Fitting a helical minibinder to a short-chain dehydrogenase/reductase

How can a small, rigid protein satisfy a surface that mixes positive charge, oily side chains and exposed backbone? Each calls for a different partner, and a polar group buried without one pays for the water it loses. Our target, an SDR family NAD(P)-dependent oxidoreductase from Burkholderiales, presents all of these at one site.

Target sequence: MARVLIMGASRGLGLELARQYLAARDEVFATAHSDAGVQALQGLGLAPLRLDVRDAASVQQLGERLKGEKIDIAWQVAGVMCSRRDARHAPSLQEFDRVMHTNVLGAMQTIPVVAPLVEATQGRFGFLTSIMGQVGSASASNAWLYRTSKAALNMAVASARHSYPRALFALFHPGWVKTDMGGEKAPLGVRDSATRLRVTLQSAGAADNGAFFDEEGARLGSW

Starting binder, 87 residues in three helices: SEEEFEAERQEVLADLRALAAEAREAYAAARRSGRSTRAHREYFRQMRDFLENLIEVTEGDPTEEDLAELETDYVETEYHLEQAAAQ

In silico complex, binder last:
């Protein structure tokens, strides 16, 4: 039985991770930022934690709720998309702040609170990022802000692992994950993706600390 | 504001329709090609079907949260369609 924390479990991949860890009889702490997300987690029989990763006070409250806990597995799933525009169009300040605060600052706020709990168990901390943030493979500029935010997230995680040497940090490109908006067959895609993420993170060893994994569990060549 | 939300919904809808058209053409082109695999053709078909479902949701009465998720799905699907179509 592992003790699992999932940050950003309102829907999609995070909710399915919560469902799969519960089915494996693990102890699950799951967060949501919205009433709908809280209701979804309650439907799994959880007592969900409210968390807005952008809000320092909210992150502090999470730390207080988890004080004294040991976390074997943590997932940072929370993230948002941006305007579809490419590099010919600067994002607005409002959109820049929304995306960067969620995708980058969110992780920078949760890591100092959660990583010590993971380190205490010599556990694993997985981060949902994207191959679109891989600087060396950039071949287009559509979703320019999103790409930038994921590259920044990759750096934040890659460097932070050095402050928490007893935890294993891993980054994941989850592949093409169909949401429930895609109709009745979409949950099969989310289910398969969550399974692959769980297996890959569980199979990672000390040599994989800081690895950026693709959807098949293979290491990408760089961040 | 309600006006900004409706404008964004219409923009997302237009973009989804355009991307769905690209997926339909990618599927048709793959079927014409002697070099494509069944798995590759099936991948494009799934993208087309997925995007058509997203259009239906967007044409309905999506919440602000729904619209944000639709944008995520659009960008991720666009990326993967572009990568698959380049092969």
């Amino acid at each position: 039985m592992a003790r699992v924390l999932i940050m950003g479990a309102s829907r999609g991949l995070g909710l399915e991770l919560a469902r799969q860890y519960l089915a494996a009889r693990d102890e699950v702490f799951a967060t949501a930022h919205s009433d709908a997300g809280v209701q979804a987690l309650q439907g799994l029989g959880l007592a969900p934690l409210r968390l807005d990763v952008r809000d320092a006070a909210s992150v502090q409250q999470l730390g207080e709720r988890l004080k004294g806990e040991k976390i074997d597995i943590a997932w940072q799933v929370a993230g948002v998309m941006c305007s579809r525009r490419d590099a010919r169009h600067a994002p607005s300040l409002q959109e820049f702040d929304r995306v960067m605060h969620t995708n980058v600052l969110g992780a920078m706020q949760t890591i100092p609170v959660v990583a010590p709990l993971v380190e205490a168990t010599q556990g694993r901390f997985g981060f949902l990022t994207s191959i679109m943030g891989q600087v060396g493979s950039a071949s287009a500029s559509n979703a320019w802000l999103y790409r930038t935010s994921k590259a920044a997230l990759n750096m934040a995680v890659a460097s932070a692992r050095h402050s928490y040497p007893r935890a294993l940090f891993a980054l994941f490109h989850p592949g093409w994950v169909k949401t429930d908006m895609g109709g009745e067959k979409a949950p099969l895609g989310v289910r398969d993706s969550a399974t692959r993420l769980r297996v890959t993170l569980q199979s990672a060893g000390a040599a994989d600390n800081g690895a950026f994994f693709d959807e098949e569990g293979a290491r990408l060549g760089s961040w | 504001s309600e006006e900004e939300f409706e404008a964004e919904r219409q923009e997302v809808l237009a973009d989804l329709r355009a991307l769905a058209a690209e997926a339909r053409e990618a599927y048709a082109a793959a079927r014409r090609s002697g070099r494509s695999t069944r798995a590759h053709r099936e991948y494009f078909r799934q993208m087309r079907d997925f995007l058509e479902n997203l259009i239906e949701v967007t044409e309905g009465d999506p919440t602000e949260e729904d619209l944000a998720e639709l944008e995520t799905d659009y960008v991720e699907t666009e990326y993967h369609l572009e990568q698959a179509a380049a092969q």

Every structure and outcome here is a computed prediction, and none is a laboratory measurement. Each round makes one or two swaps in the working design, the best binder so far, and is judged against it.

Round 1 makes the swap E69D, and the variant is predicted to behave much like the working design. On the binder's third helix, E69 forms a salt bridge with target R11 and a hydrogen bond to target T179. The shorter aspartate loses that hydrogen bond but keeps the bridge and still rests against target T179 and M181. Charge may matter more here than reach. We keep E69.

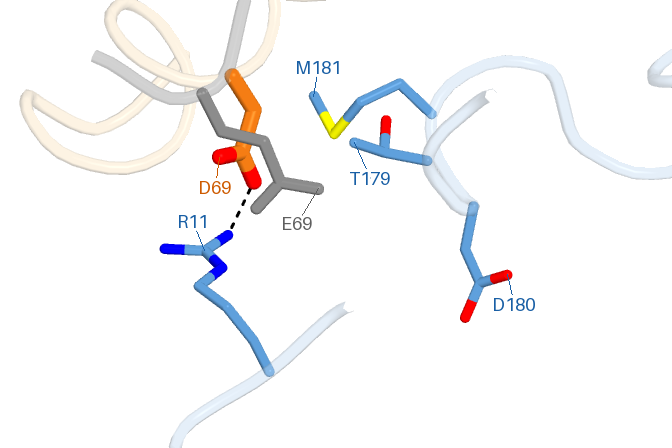
E69D beside target R11, T179, D180 and M181, with the old side chain gray, the new one orange and target residues blue. Here and below, any dashes link polar atoms that lie close in one sampled model; only those that persist from model to model count as bonds in the text.

Round 2 pairs N53Y with E71W, and the modelled interface binds worse. Binder N53, on the second helix, hydrogen-bonds to the backbone of target G182, while binder E71 pairs with target R84. Large aromatics may fit these polar roles poorly, but the variant has no reliable placement on the target, so we cannot assign blame.

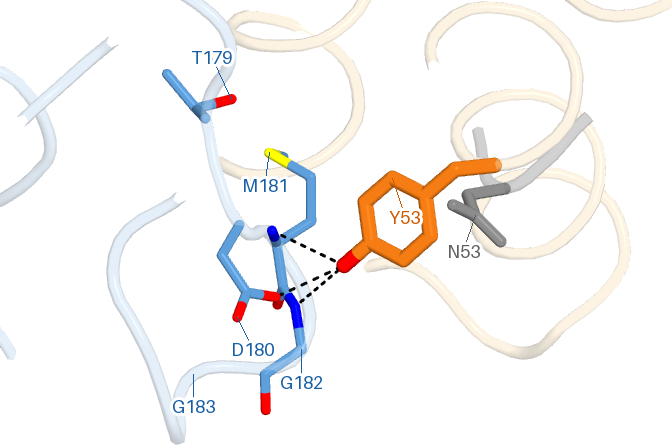
N53Y beside the target stretch from T179 to G183.

Round 3 combines E78L and H80V, and predicted binding is greatly diminished. Binder E78 hydrogen-bonds to target N142, and binder H80 lies against target G175 and W176, bonding to the tryptophan's backbone. Neither new side chain can hydrogen-bond, which is a possible explanation, though the complex is too uncertain to inspect.

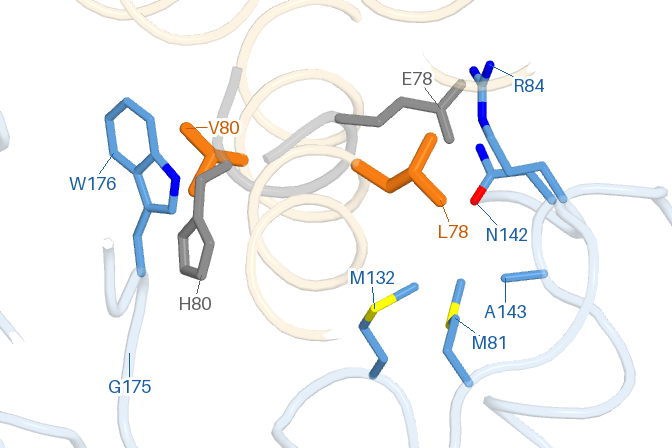
E78L and H80V with target residues including N142, G175 and W176.

Carrying Y43Q and L70R in round 4, the binder is expected to bind worse than the working design. Binder Y43 rests on target W176, and binder L70 on target M181. No trustworthy pose emerges, but both swaps plausibly put polar groups where hydrophobic surface is wanted.

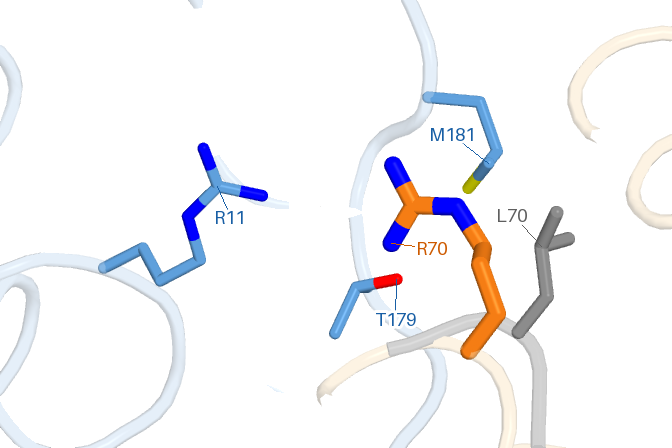
L70R near target R11, T179 and M181.

In round 5, swapping in M47V and H80F leaves a much weaker predicted binder, again without a dependable pose. Both original residues touch target W176. Valine has less reach than methionine, and phenylalanine offers a ring without histidine's hydrogen-bonding nitrogens. Both replacements of binder H80 thus remove its polarity, although neither is tested alone.

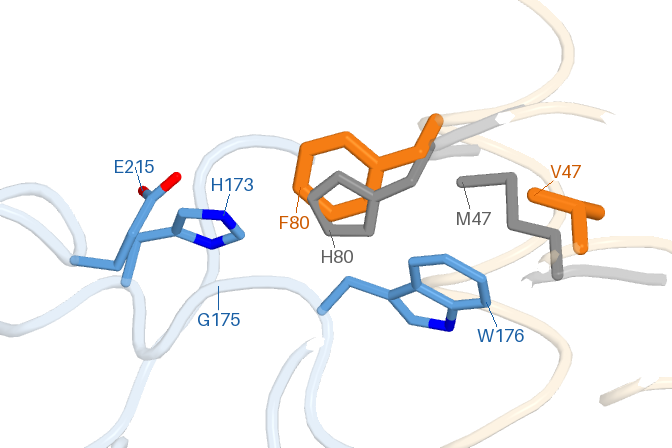
H80F and M47V near target H173, G175, W176 and E215.

Round 6 tries V12L, which behaves as an improved binder in the prediction. On the first helix, valine only grazes target R84, whereas the longer leucine settles against it. Arginine has a hydrocarbon stem beneath its charged tip, and covering some of that surface probably explains the gain. L12 joins the working design.

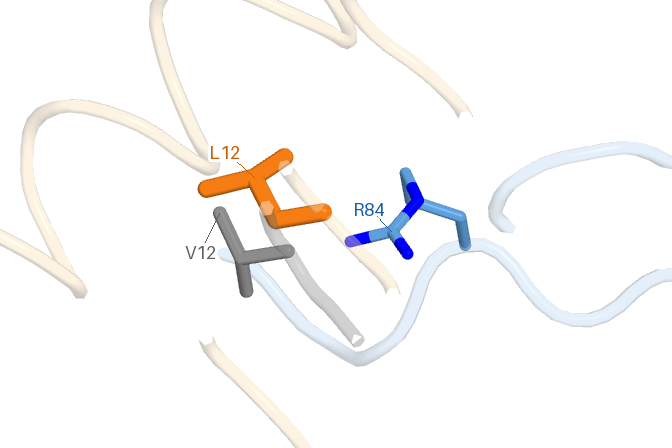
V12L beside target R84.

Round 7 brings D73L and E78R, and the computed interface binds better. Binder position 73 trades a hydrogen bond to target T179 for hydrophobic contact with target M181. At position 78, arginine merely brushes target N142, giving up glutamate's hydrogen bond. Elsewhere, binder D66 gains a salt bridge to target R11, and binder N53 reaches target G183. Replacing a carboxylate with leucine beside a methionine makes chemical sense, but the credit belongs to the pair. Both carry forward.

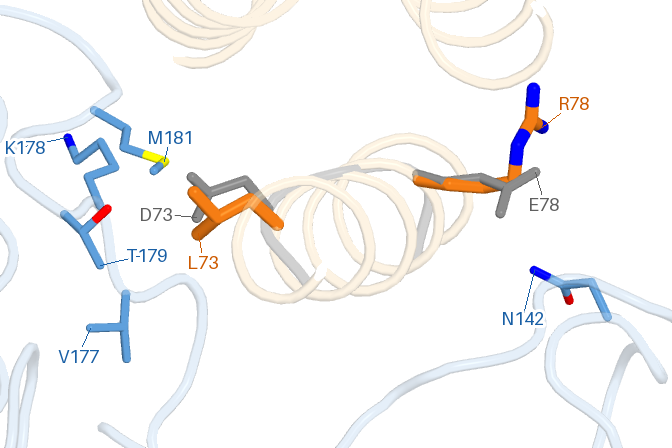
D73L and E78R with target N142, T179 and M181.

Round 8 tests L12K with Y79F, and modelled binding falls sharply. Binder F79 still sits on target I131 and M132, as tyrosine does. Binder K12, however, replaces leucine's packing with a positive charge close to target R84. Repulsion is the likelier cause, though the missing hydroxyl may contribute. We keep L12 and Y79.

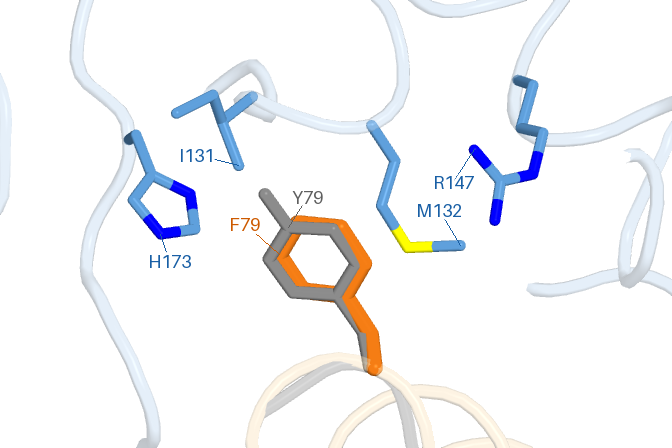
Y79F with target I131, M132, R147 and H173.

With E69Q and R78T in round 9, the binder is predicted to bind far worse. Binder position 78 stays in marginal contact with target N142. Neutral Q69 loses the salt bridge to target R11 and the hydrogen bond to target T179, and binder D66 loses its bridge too. Since aspartate is tolerated at position 69, the lost negative charge is a reasonable suspect.

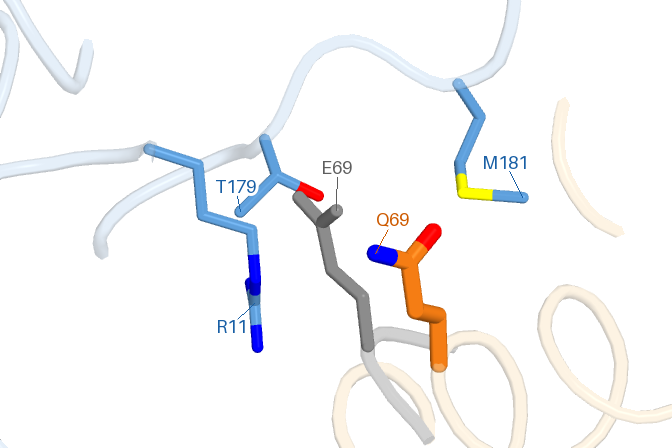
E69Q beside target R11, T179 and M181.

In round 10, F50Y and Q83H leave a weaker predicted binder. Binder Y50 retains phenylalanine's contacts with target W176, K178 and G182 and adds target A186. Binder H83 gives up a faint touch on target S139. These contacts do not explain the decline.

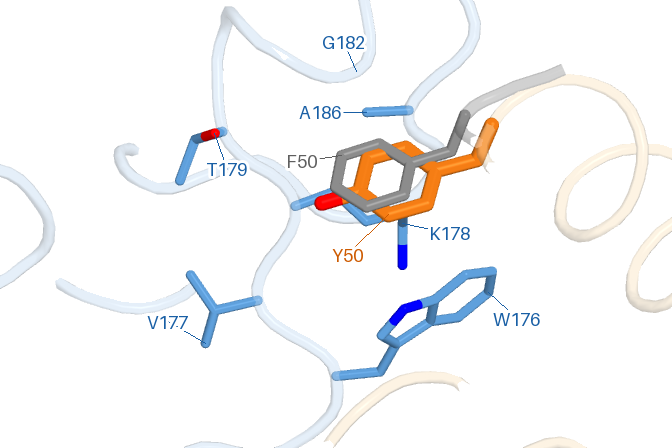
F50Y among target residues including W176, K178, G182 and A186.

Round 11 joins F50Q to N53S, and the model gives a severely compromised binder. Binder Q50 still meets target W176 and K178 but no longer target G182. Binder S53 makes no lasting contact, forfeiting asparagine's hydrogen bond to the G182 backbone. Together, the swaps appear to release the second helix's hold on this glycine.

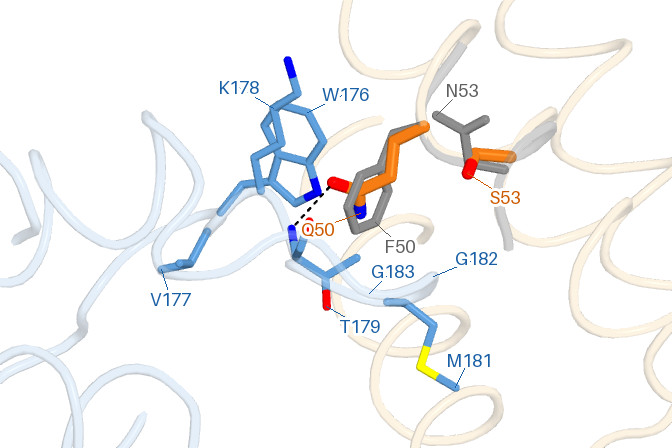
F50Q and N53S beside target W176, K178, G182 and G183.

Round 12 introduces D15P and E76A, and the interface is predicted to bind far worse. Proline removes binder D15's salt bridge to target R84 and, lacking a backbone NH, tends to disrupt helices. Alanine removes binder E76's light contact with target Y146 and V177. With no credible pose, either swap could be responsible.

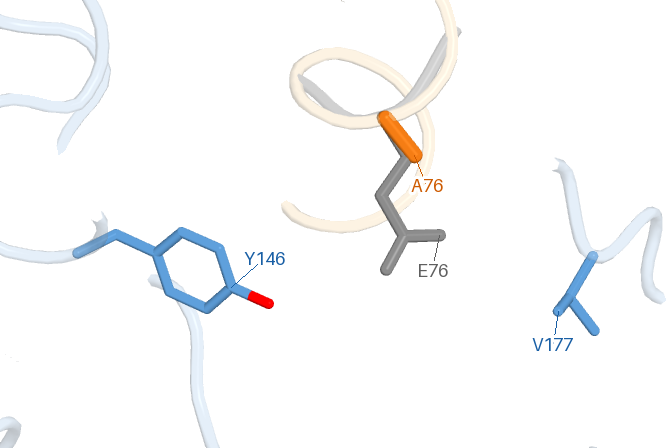
E76A near target Y146 and V177, with the variant laid onto the earlier design's pose.

Round 13 makes T77A and R78L, and expected binding is much diminished. Binder T77 both touches and hydrogen-bonds to target W176, and alanine does neither. Binder L78 does pack against target N142, so we may infer that this added contact cannot make up for losing threonine.

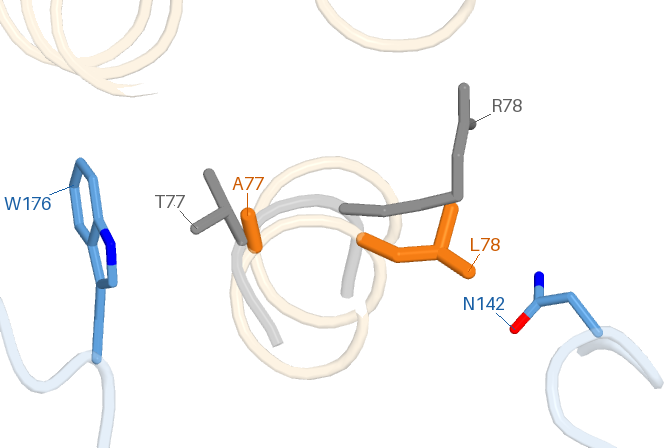
T77A and R78L with target N142 and W176.

Carrying M47L and L54W in round 14, the binder fares far worse in the prediction. Binder L47 stays on target W176, while binder W54 stays on target M181 and adds a hydrogen bond to its backbone. Yet binder N53 loses target G183, and binder H80 loses target G175. The bulky indole may shift the fit, but the contacts leave so large a drop unexplained.

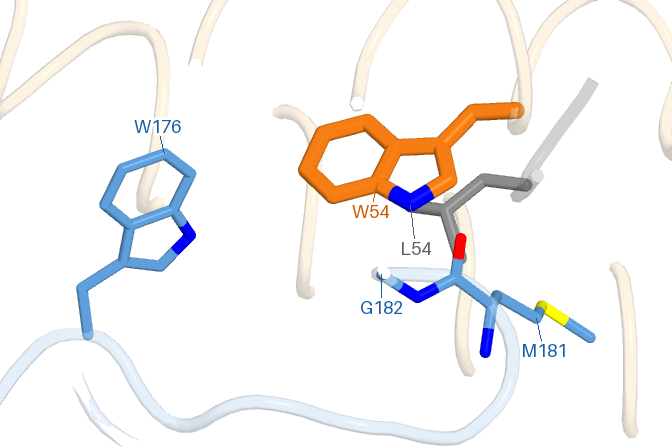
L54W beside target W176, M181 and G182.

In round 15, swapping in E11S and A68D yields a stronger predicted binder. Binder E11 scarcely reaches target R84, whereas serine hydrogen-bonds to it. Binder A68 only skims target M81, whereas aspartate lies against it and forms a salt bridge with target R98. Binder E76 also gains a hydrogen bond to target S130. Each new side chain finds an arginine partner, so either could help, and both are kept.

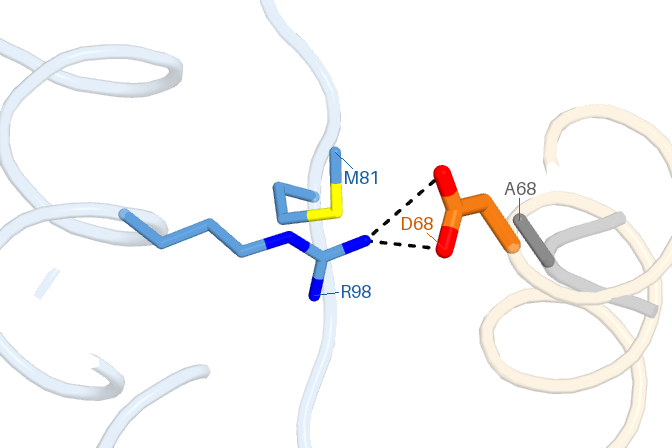
A68D with target M81 and R98.

This gives the best design overall, carrying E11S, V12L, A68D, D73L and E78R. Its modelled interface is confident, and it is predicted to bind far better than the start.

Final sequence: SEEEFEAERQSLLADLRALAAEAREAYAAARRSGRSTRAHREYFRQMRDFLENLIEVTEGDPTEEDLDELETLYVETRYHLEQAAAQ

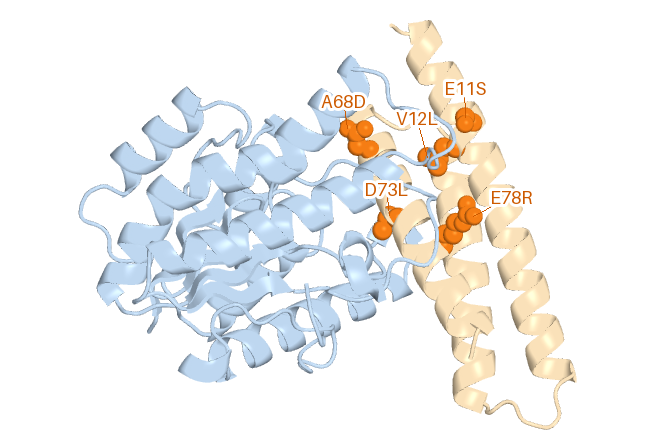
The whole final complex, with the target pale blue, the binder pale orange and side chains that differ from the start as orange spheres.

What does this target want? Around its arginines, the predictions favor acidic and other complementary partners. Target R11 takes binder E65, D66 and E69, and target R98 takes binder D68. Target R84 takes the carboxylates of binder E8, D15 and E71, a hydrogen bond from binder S11, and packing from binder L12, the only gain isolated to one swap.

On the hydrophobic patches, the predictions favor close-fitting nonpolar surface: binder L54, L70 and L73 around target M181, binder Y43, M47 and F50 on target W176, and binder V75 and Y79 at target M132. They also favor keeping the hydrogen bonds from binder T77 and H80 to target W176, and from binder N53 to target G182.

The cautions come from paired swaps and are therefore tentative. Avoid a positive charge at binder position 12, a neutral residue at 69, proline within a helix, aromatic bulk at 53 or 54, and the loss of those hydrogen-bonding side chains. An added contact does not by itself mean better predicted binding.